Scientist: The target is a DUF4351 domain-containing protein from Oscillatoriales: MELSPLYLERLENATQQGIQQGQRLMVEGMLQAKFGEVDAELSAIIDPLLLIPPLDMSRLIYQLSREELLARVRNPN

The starting antibody Fv, numbered sequentially along each chain, is: VH: EVQLQQSGAELVKPGASVKLSCTASGFNVRSNFVHWVKQRPEKGLEWIGRILAGAGSAKYDPKFQDKATITADTSSNTAYLQLSSLTSEDTAVYYCAGERFLNLHYWGQGTTLTVSS VL: DIQMTQSPASLSASVGETVTITCRASGNIVNGLAWYQQKQGKSPQLLVYNANNLEDGVPSRFSGSGSGTQYSLKINSLQPEDFGSYYCQHYDFPRWTFGGGTKLEIK

This is the structural model for those sequences.
């Protein structure tokens, strides 16, 4: 079976969705491990956190208090 | 364009207190850490502490815990470093620096503090 | 607490030479290390972050490397504007510690 351009595009899209979903689960797990319940405030910063390079993001979650993380990430400018 | 503008040089007597300022533009102190760094003549850089105004607390290197007080005013977008009980050991250039992902990416021009009779 | 030992304290070199400055951490750090350049009378400027990421606008003759406890800044083909002081800094919470600095002078 030859792979069409459309099939290759769909495979790439599914791969990227899987990567994004895996990264989101990881961030949720990190927040839950450090802060316990991932409530509405913490949930709201997951997407902004996913825009940060993974090593920098991990350092922020590891080092910052809940209040610092919310203040730093919710309104970055 | 991020800029950190620091207050001017200070000449103060031993035992006094001083409050240095760092006003940001293009950089919101509410959501971005501002750090303070000390550099004595012919000495290296020493980290004093940092503040995130949106979280309302400052953190310090232990050797500056009883010397320095870091505050911020979000309405003027300004961070402050207050130094108490000044001695000649406090004579230095003091820098403010803006953090980006935990590194000191943006630097003010420095404020020279001279403690002398 | 992590302490940074930077070496050498001073270094003389000629334009066109390649030099290496090192920092040793007293315990493992996860590439949470930056390098700064400070020219006389000026504020420090970030060169490298996360051990090996070159800051935008910094010439490619600068490079950072290392992991664990050993980190280096390499400057290939020194230019007249590269002379000054260099500092490493680790930024793993709760401490932000600078190395003692390296003064790079023209030979």
């Amino acid at each position: 079976m030859e792979l069409s351009p459309l099939y290759l595009e769909r495979l790439e899209n599914a791969t990227q969705q899987g990567i994004q979903q895996g990264q989101r689960l990881m961030v949720e797990g990190m927040l839950q491990a450090k802060f316990g319940e991932v409530d509405a405030e913490l949930s709201a910063i997951i997407d902004p956190l996913l825009l940060i390079p993974p090593l920098d993001m991990s350092r922020l979650i590891y080092q910052l208090s809940r209040e610092e993380l919310l203040a730093r990430v919710r309104n970055p400018n | 364009e991020v800029q950190l503008q620091q207050s001017g040089a200070e000449l103060v007597k031993p035992g006094a207190s001083v409050k240095l300022s760092c006003t940001a533009s293009g950089f919101n102190v509410r959501s971005n850490f501002v750090h303070w760094v000390k550099q004595r003549p012919e000495k290296g850089l020493e980290w004093i502490g940092r503040i995130l105004a949106g979280a309302g607390s400052a953190k310090y290197d232990p050797k500056f815990q009883d010397k320095a007080t870091i505050t911020a005013d979000t309405s003027s977008n300004t961070a402050y470093l207050q130094l108490s009980s000044l001695t000649s050991e406090d004579t230095a250039v003091y820098y403010c620096a803006g953090e980006r992902f935990l590194n000191l990416h943006y630097w003010g021009q420095g404020t020279t503090l001279t403690v002398s009779s | 607490d992590i302490q940074m030992t930077q070496s050498p304290a001073s270094l003389s070199a000629s334009v066109g030479e390649t030099v290496t400055i090192t920092c040793r951490a007293s315990g493992n750090i996860v590439n949470g290390l930056a390098w700064y350049q400070q020219k006389q009378g000026k504020s420090p400027q970030l060169l490298v972050y996360n051990a090996n990421n070159l800051e935008d606008g910094v010439p490619s003759r600068f490079s950072g490397s290392g992991s664990g406890t050993q980190y280096s800044l390499k400057i290939n083909s020194l230019q007249p504007e590269d002379f000054g002081s260099y500092y490493c800094q680790h930024y793993d919470f709760p401490r932000w510690t600078f190395g003692g600095g390296t003064k790079l002078e023209i030979k």

Colleague: The structures and binding effects here are all a model's predictions, plausible perhaps, but unmeasured.

Scientist: The first candidate has VH L52->T and VL N50->Q. VH L52 rests against target E68, A71 and R72, and VL N50 hydrogen-bonds to target D56 and R59. What happens?

Colleague: The pair is predicted to be very harmful, and no reliable complex emerges. Threonine offers less nonpolar surface and glutamine may overshoot the hydrogen bonds, but either could be responsible.

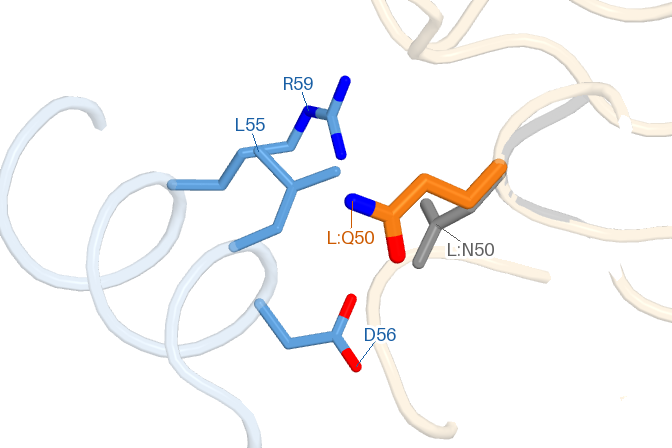
VL N50->Q overlaid on the parent's pose near target L55, D56 and R59, with old side chains gray, new ones orange and the target blue. Only one of the repeated predictions is pictured each time, with dashes for its possible hydrogen bonds; only those that persist from model to model count as bonds in the text.

Scientist: What about VH L102->I with VL Y91->V? The leucine lies against target R59 and L60, and the tyrosine has a backbone hydrogen bond with target Q63.

Colleague: They are predicted to be very harmful too, leaving the binding mode uncertain. Both new residues branch close to the backbone, which might reshape these CDR3 loops.

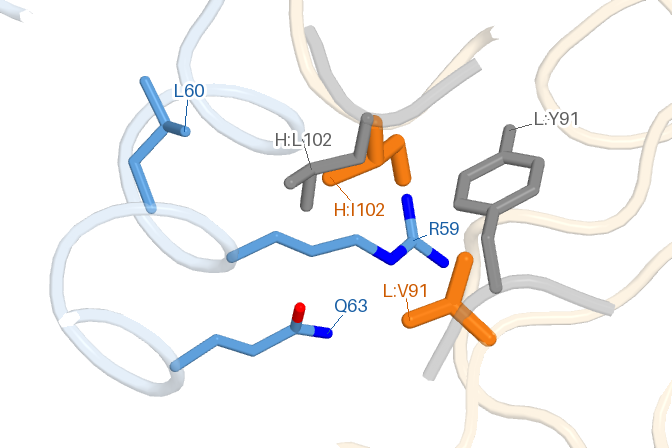
VH L102->I and VL Y91->V overlaid on the parent's pose near target R59, L60 and Q63.

Scientist: Take VH F101->I, VH L102->V and VL G32->D. VH F101 covers target I52, P53 and D56, VH L102 meets R59 and L60, and VL G32 grazes R59.

Colleague: This set is predicted to be harmful. There is no dependable structure to inspect, though shrinking two neighboring hydrophobic residues could leave that patch poorly covered.

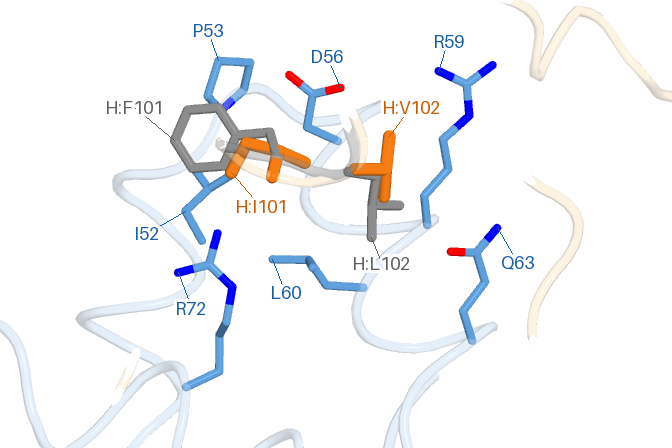
VH F101->I and VH L102->V with target I52, P53, D56, R59, L60, Q63 and R72.

Scientist: And VL V30->I with VL Y91->T? The old residues have backbone hydrogen bonds with target R59 and Q63, respectively.

Colleague: They are predicted to be harmless, with no real gain, so the parent sequence stays. VL I30 only brushes R59, but VL T91 hydrogen-bonds to it and keeps the Q63 bond. VH F101 also reaches target L60. The gains may offset the loss.

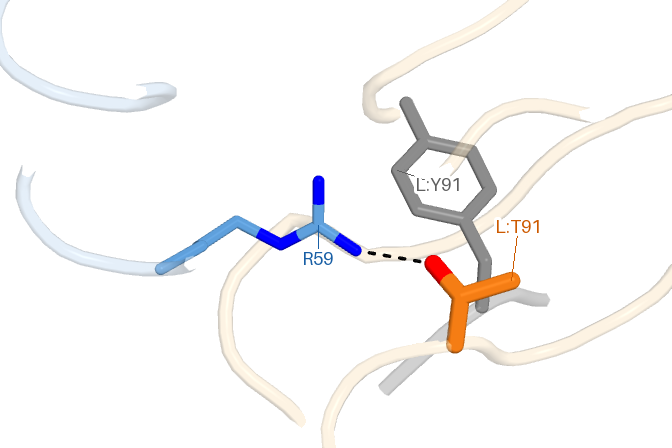
VL Y91->T beside target R59.

Scientist: Suppose we combine VH L52->M and VL F93->W. The leucine contacts target E68, A71 and R72, while the phenylalanine leans on Q63 and shares a backbone hydrogen bond with it.

Colleague: That is predicted to be harmless but no improvement. Methionine keeps E68 and R72, and tryptophan stays against Q63 without the bond. Similar hydrophobic character probably preserves enough of the fit.

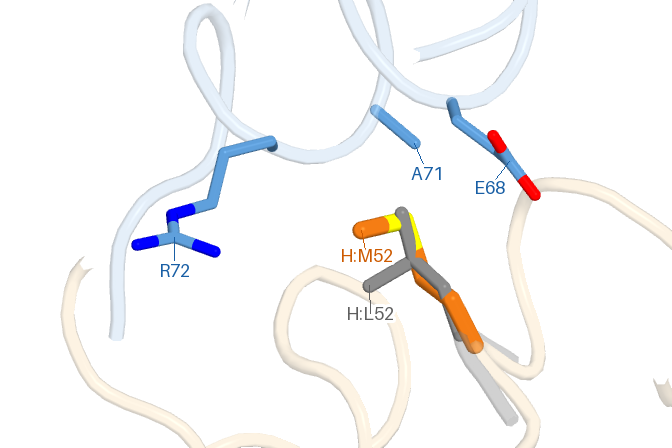
VH L52->M with target E68, A71 and R72.

Scientist: At those same positions, what do VH L52->Y and VL F93->L do?

Colleague: They are predicted to be severely harmful, with no trustworthy placement on the target. A rigid ring may not fit against the E68 to R72 helix where flexible methionine does, though the VL change could contribute.

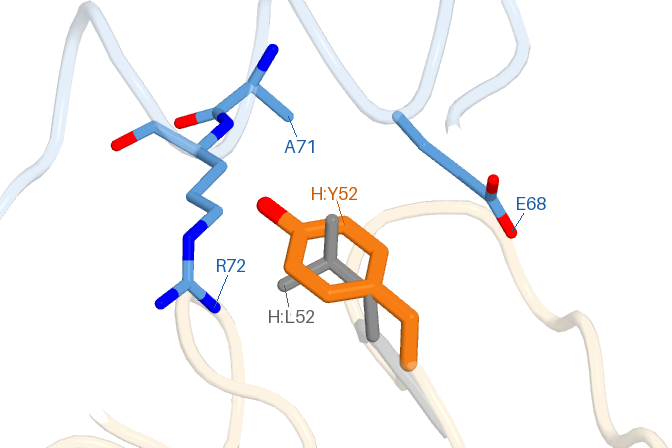
VH L52->Y with target E68, A71 and R72.

Scientist: Next come VH S31->R, VH A55->H and VL V30->F. The serine bonds to the target's N75 backbone and touches P76, the alanine sits against E67 and E68, and the valine has its backbone bond with R59.

Colleague: The trio is predicted to be very harmful, and the model cannot settle on a complex. All three add bulk at close contacts, so crowding is plausible.

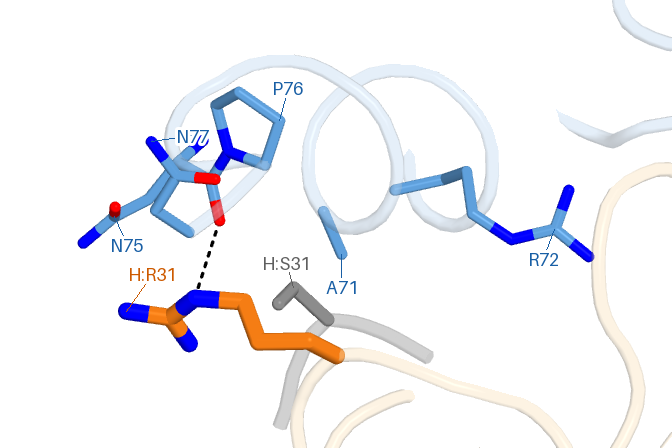
VH S31->R with target A71, R72, N75, P76 and N77.

Scientist: How about VH F101->W, at the contact with target I52, P53 and D56, plus VL Y91->R, at the backbone bond with Q63?

Colleague: This candidate is predicted to be very harmful and yields no reliable structure. Tryptophan may be too large, or arginine may be repelled by target R59.

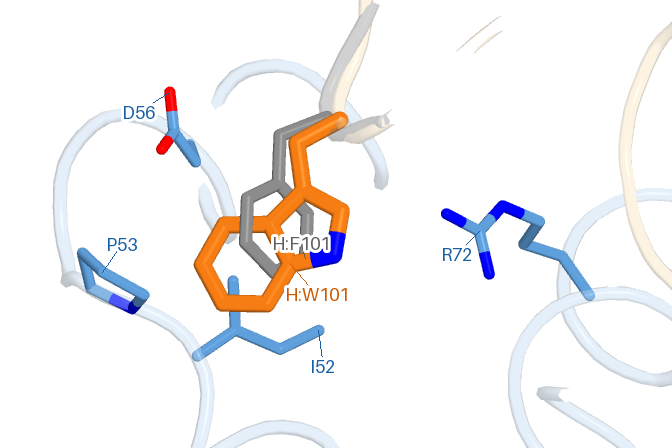
VH F101->W with target I52, P53, D56 and R72.

Scientist: Consider VH N32->P and VL N31->S. The VH asparagine bonds to the target's P76 backbone, and the VL one skims R59.

Colleague: They are predicted to be harmless, about level with the parent sequence. Proline gives up the bond and touches target N77, while serine grazes L55 and R59. Salt bridges form from VH R50 to target E68 and VH E99 to R72, but some packing on E67, E68 and A71 goes, apparently an even trade.

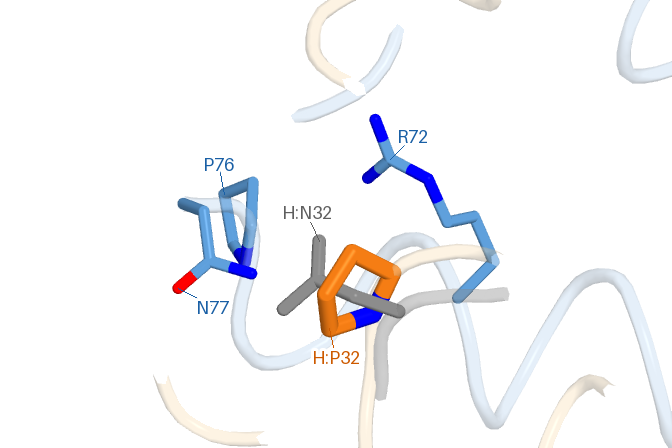
VH N32->P with target R72, P76 and N77.

Scientist: What of VH F101->Y with VL R95->P? The phenylalanine covers target I52, P53 and D56, and the arginine has no lasting target contact.

Colleague: The pair is predicted to be helpful and becomes the parent sequence. Tyrosine keeps those contacts, and proline stays off the target. VL Y91 now packs against R59 and VL D92 gains a backbone bond with Q63, though VL F93 loosens from Q63. Proline may set the loop's shape, but the credit cannot be divided.

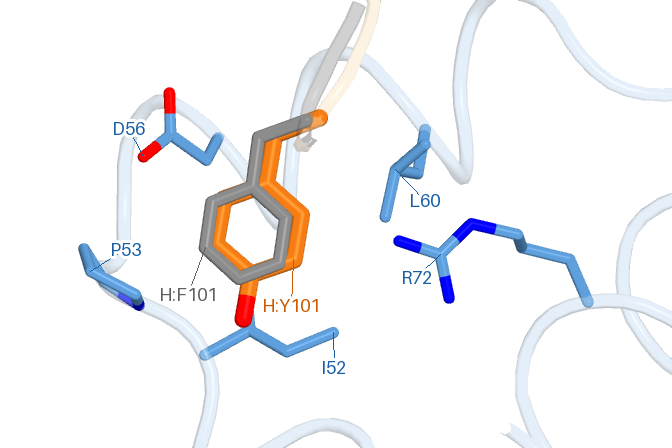
VH F101->Y with target I52, P53, D56, L60 and R72.

Scientist: From there, what about VH S31->R and VL G32->R? The serine now bonds to the backbone of target N75 and P76, and the glycine lightly touches R59.

Colleague: Together they are predicted to be very harmful. VH R31 touches N75 but loses both bonds. VL R32 puts a positive charge against target R59, and VL D92 loses its salt bridge with R59 and its bond with Q63. Repulsion and lost bonds probably both matter.

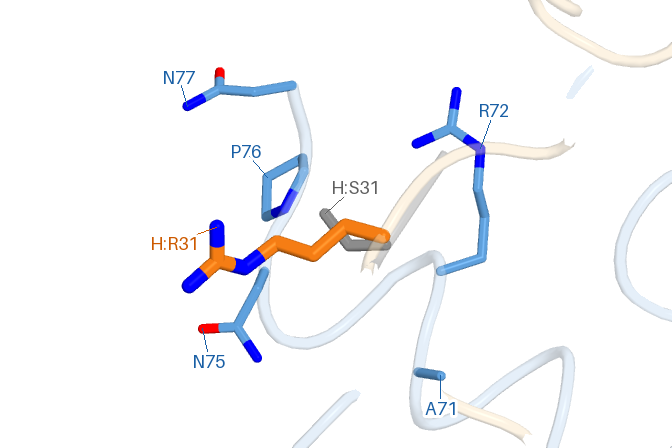
VH S31->R with target A71, R72, N75, P76 and N77.

Scientist: And VH Y101->H with VL D92->S? The tyrosine lies over target I52, P53 and D56, while the aspartate has those links to R59 and Q63.

Colleague: These are predicted to be harmful. Histidine merely brushes D56 and R72, and serine keeps only the Q63 bond. A salt bridge from VH K59 to target E68 seemingly cannot make up for the lost ring packing and R59 pairing.

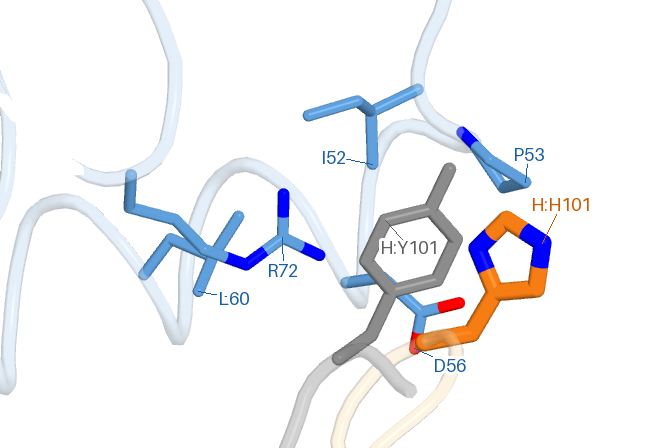
VH Y101->H with target I52, P53, D56, L60 and R72.

Scientist: Another candidate has VL G32->A and VL F93->E. The old residues make only glancing contact with target R59 and Q63, respectively.

Colleague: It is predicted to be helpful, and both changes enter the parent sequence. Alanine still grazes R59, and glutamate has no stable contact. VL N31 gains a backbone bond with R59, while VL Y91 loses its packing there and VL D92 its salt bridge. These contacts don't readily explain the gain.

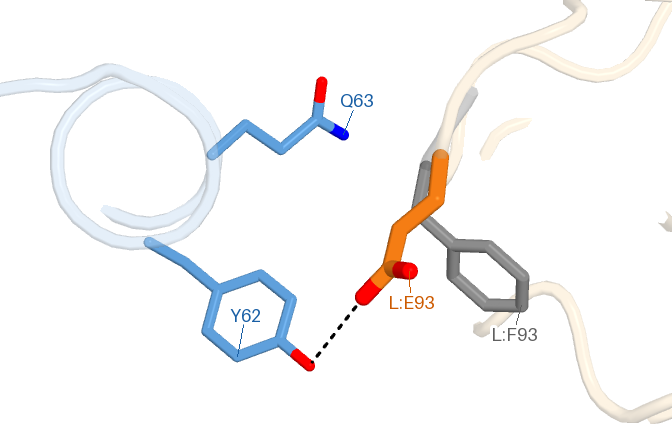
VL F93->E with target Y62 and Q63.

Scientist: What follows from VL N50->M and VL Y91->Q? The asparagine touches target L55 and hydrogen-bonds to D56 and R59, and the tyrosine has its backbone bond with Q63.

Colleague: The combination is predicted to be harmful. Glutamine keeps the Q63 bond, but methionine only packs against L55 and R59. VL V30 and VL N31 also lose their bonds with R59. New VH bonds to target R59 and R72 apparently don't replace that polar network.

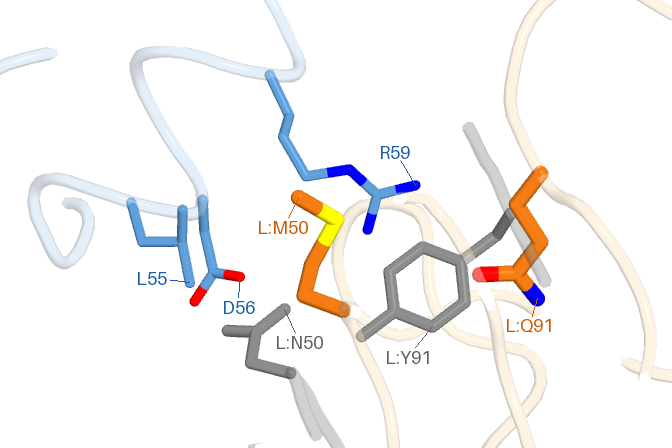
VL N50->M and VL Y91->Q with target L55, D56 and R59.

Scientist: Take VH E99->I, VL I29->L and VL Y91->R. The old residues, in order, brush target R72, brush R59 and have the backbone bond with Q63.

Colleague: They are predicted to be very harmful, with no credible complex. Arginine at VL 91 has now appeared in two such candidates, which suggests charge repulsion without isolating it.

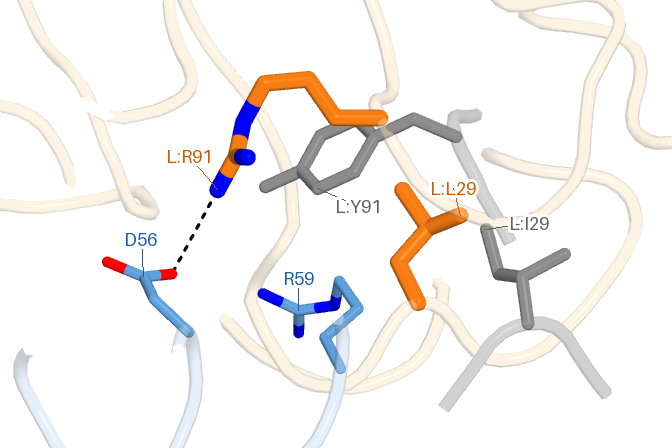
VL Y91->R and VL I29->L with target D56 and R59.

Scientist: How do VH L52->I, VL P94->L and VL W96->F fare? The leucine now contacts target E68 and A71, the proline has no steady partner, and the tryptophan skims Q63.

Colleague: This set is predicted to be helpful and is carried into the parent sequence. VH I52 adds R72 to its contacts, VL F96 settles against Q63, and VL L94 stays clear. Snugger packing at both sites may outweigh a lost hydrogen bond from VH S57 to target E68.

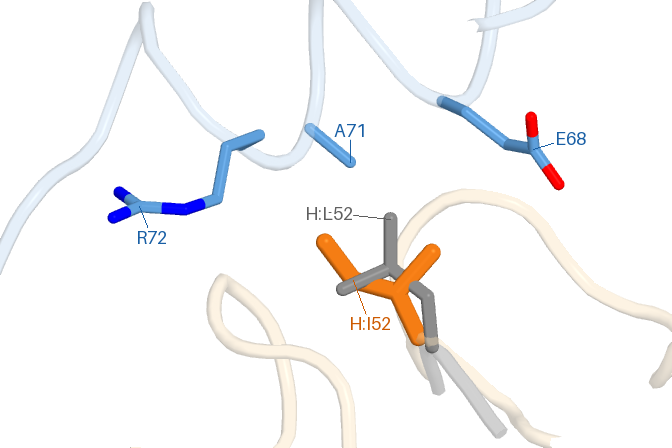
VH L52->I with target E68, A71 and R72.

Scientist: What about VL V30->Q with VL D92->S? The valine has its backbone bond with target R59, and the aspartate now just grazes Y62 and Q63.

Colleague: Both together are predicted to be harmless, without advancing on the parent sequence. Glutamine keeps the R59 bond and serine makes a backbone bond with Q63. Backbone bonds can survive a new side chain, and the aspartate no longer has a salt bridge to lose.

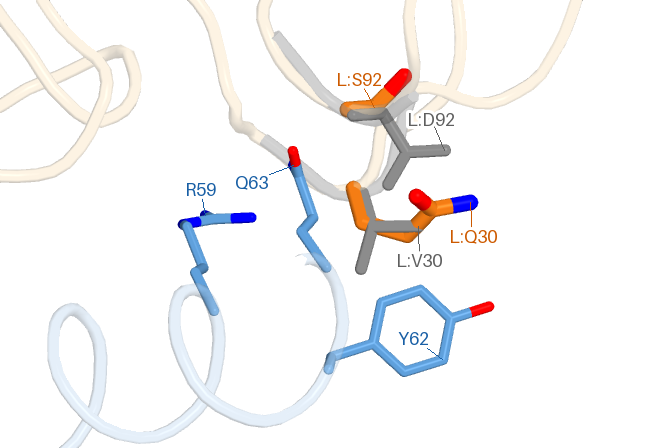
VL D92->S and VL V30->Q with target R59, Y62 and Q63.

Scientist: And VH S31->N with VH E99->D? The serine bonds to the target's N75 backbone, and the glutamate lightly touches L60.

Colleague: They are predicted to be harmless, with no net benefit, and are not kept. Asparagine bonds to the A71 backbone instead and touches N75 and P76, while aspartate brushes R72. VH R50 gains a salt bridge with target E68, but VH Y101 slips off P53, so the shifts may cancel.

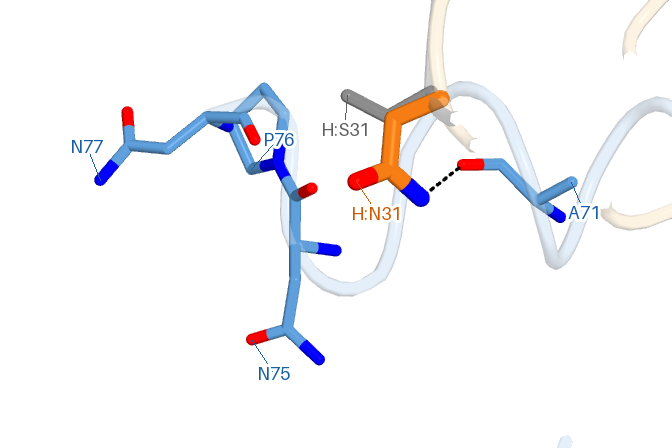
VH S31->N with target A71, N75, P76 and N77.

Scientist: Which design comes out best overall?

Colleague: The one with VH L52->I and F101->Y, plus VL G32->A, F93->E, P94->L, R95->P and W96->F. It is predicted to be far better than the start, with a confidently modelled interface: VH: EVQLQQSGAELVKPGASVKLSCTASGFNVRSNFVHWVKQRPEKGLEWIGRIIAGAGSAKYDPKFQDKATITADTSSNTAYLQLSSLTSEDTAVYYCAGERYLNLHYWGQGTTLTVSS VL: DIQMTQSPASLSASVGETVTITCRASGNIVNALAWYQQKQGKSPQLLVYNANNLEDGVPSRFSGSGSGTQYSLKINSLQPEDFGSYYCQHYDELPFTFGGGTKLEIK

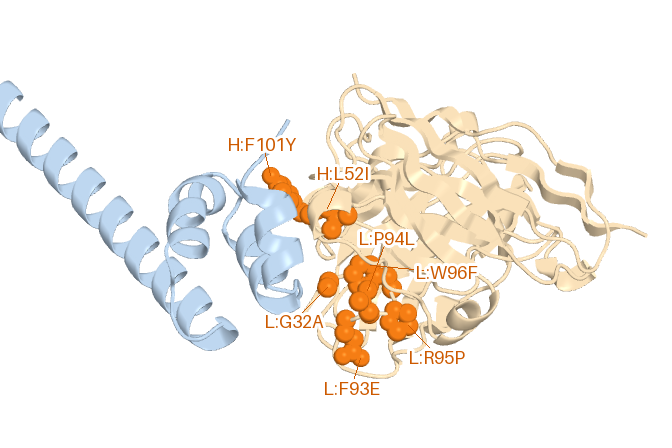
The final complex, with the target pale blue, the binder pale orange and side chains that differ from the start as orange spheres.

Scientist: So what does this target want from a binder?

Colleague: The predictions favor tyrosine at VH 101 and leucine at VH 102, covering target I52, P53, D56, R59, L60 and Q63. They favor a medium-sized aliphatic residue such as isoleucine at VH 52 against target E68, A71 and R72, supported by VH F33, small VH A55 and a salt bridge from VH K59 to E68. VH 31 suits a small hydrogen-bonding residue facing the target's backbone.

Target R59 is best met by a polar network, with VL N50 bonding to it and D56, and backbone bonds at VL 30 and 31. Target Q63 takes packing from VL F96 and hydrogen bonds from VH R50 and VL 91.

The predictions argue against arginine at VL 32, VL 91 or VH 31, threonine or tyrosine at VH 52, longer residues at VL 50, and shrinking VH 101 or 102. Since every candidate combines changes, each of these single-position preferences remains an inference.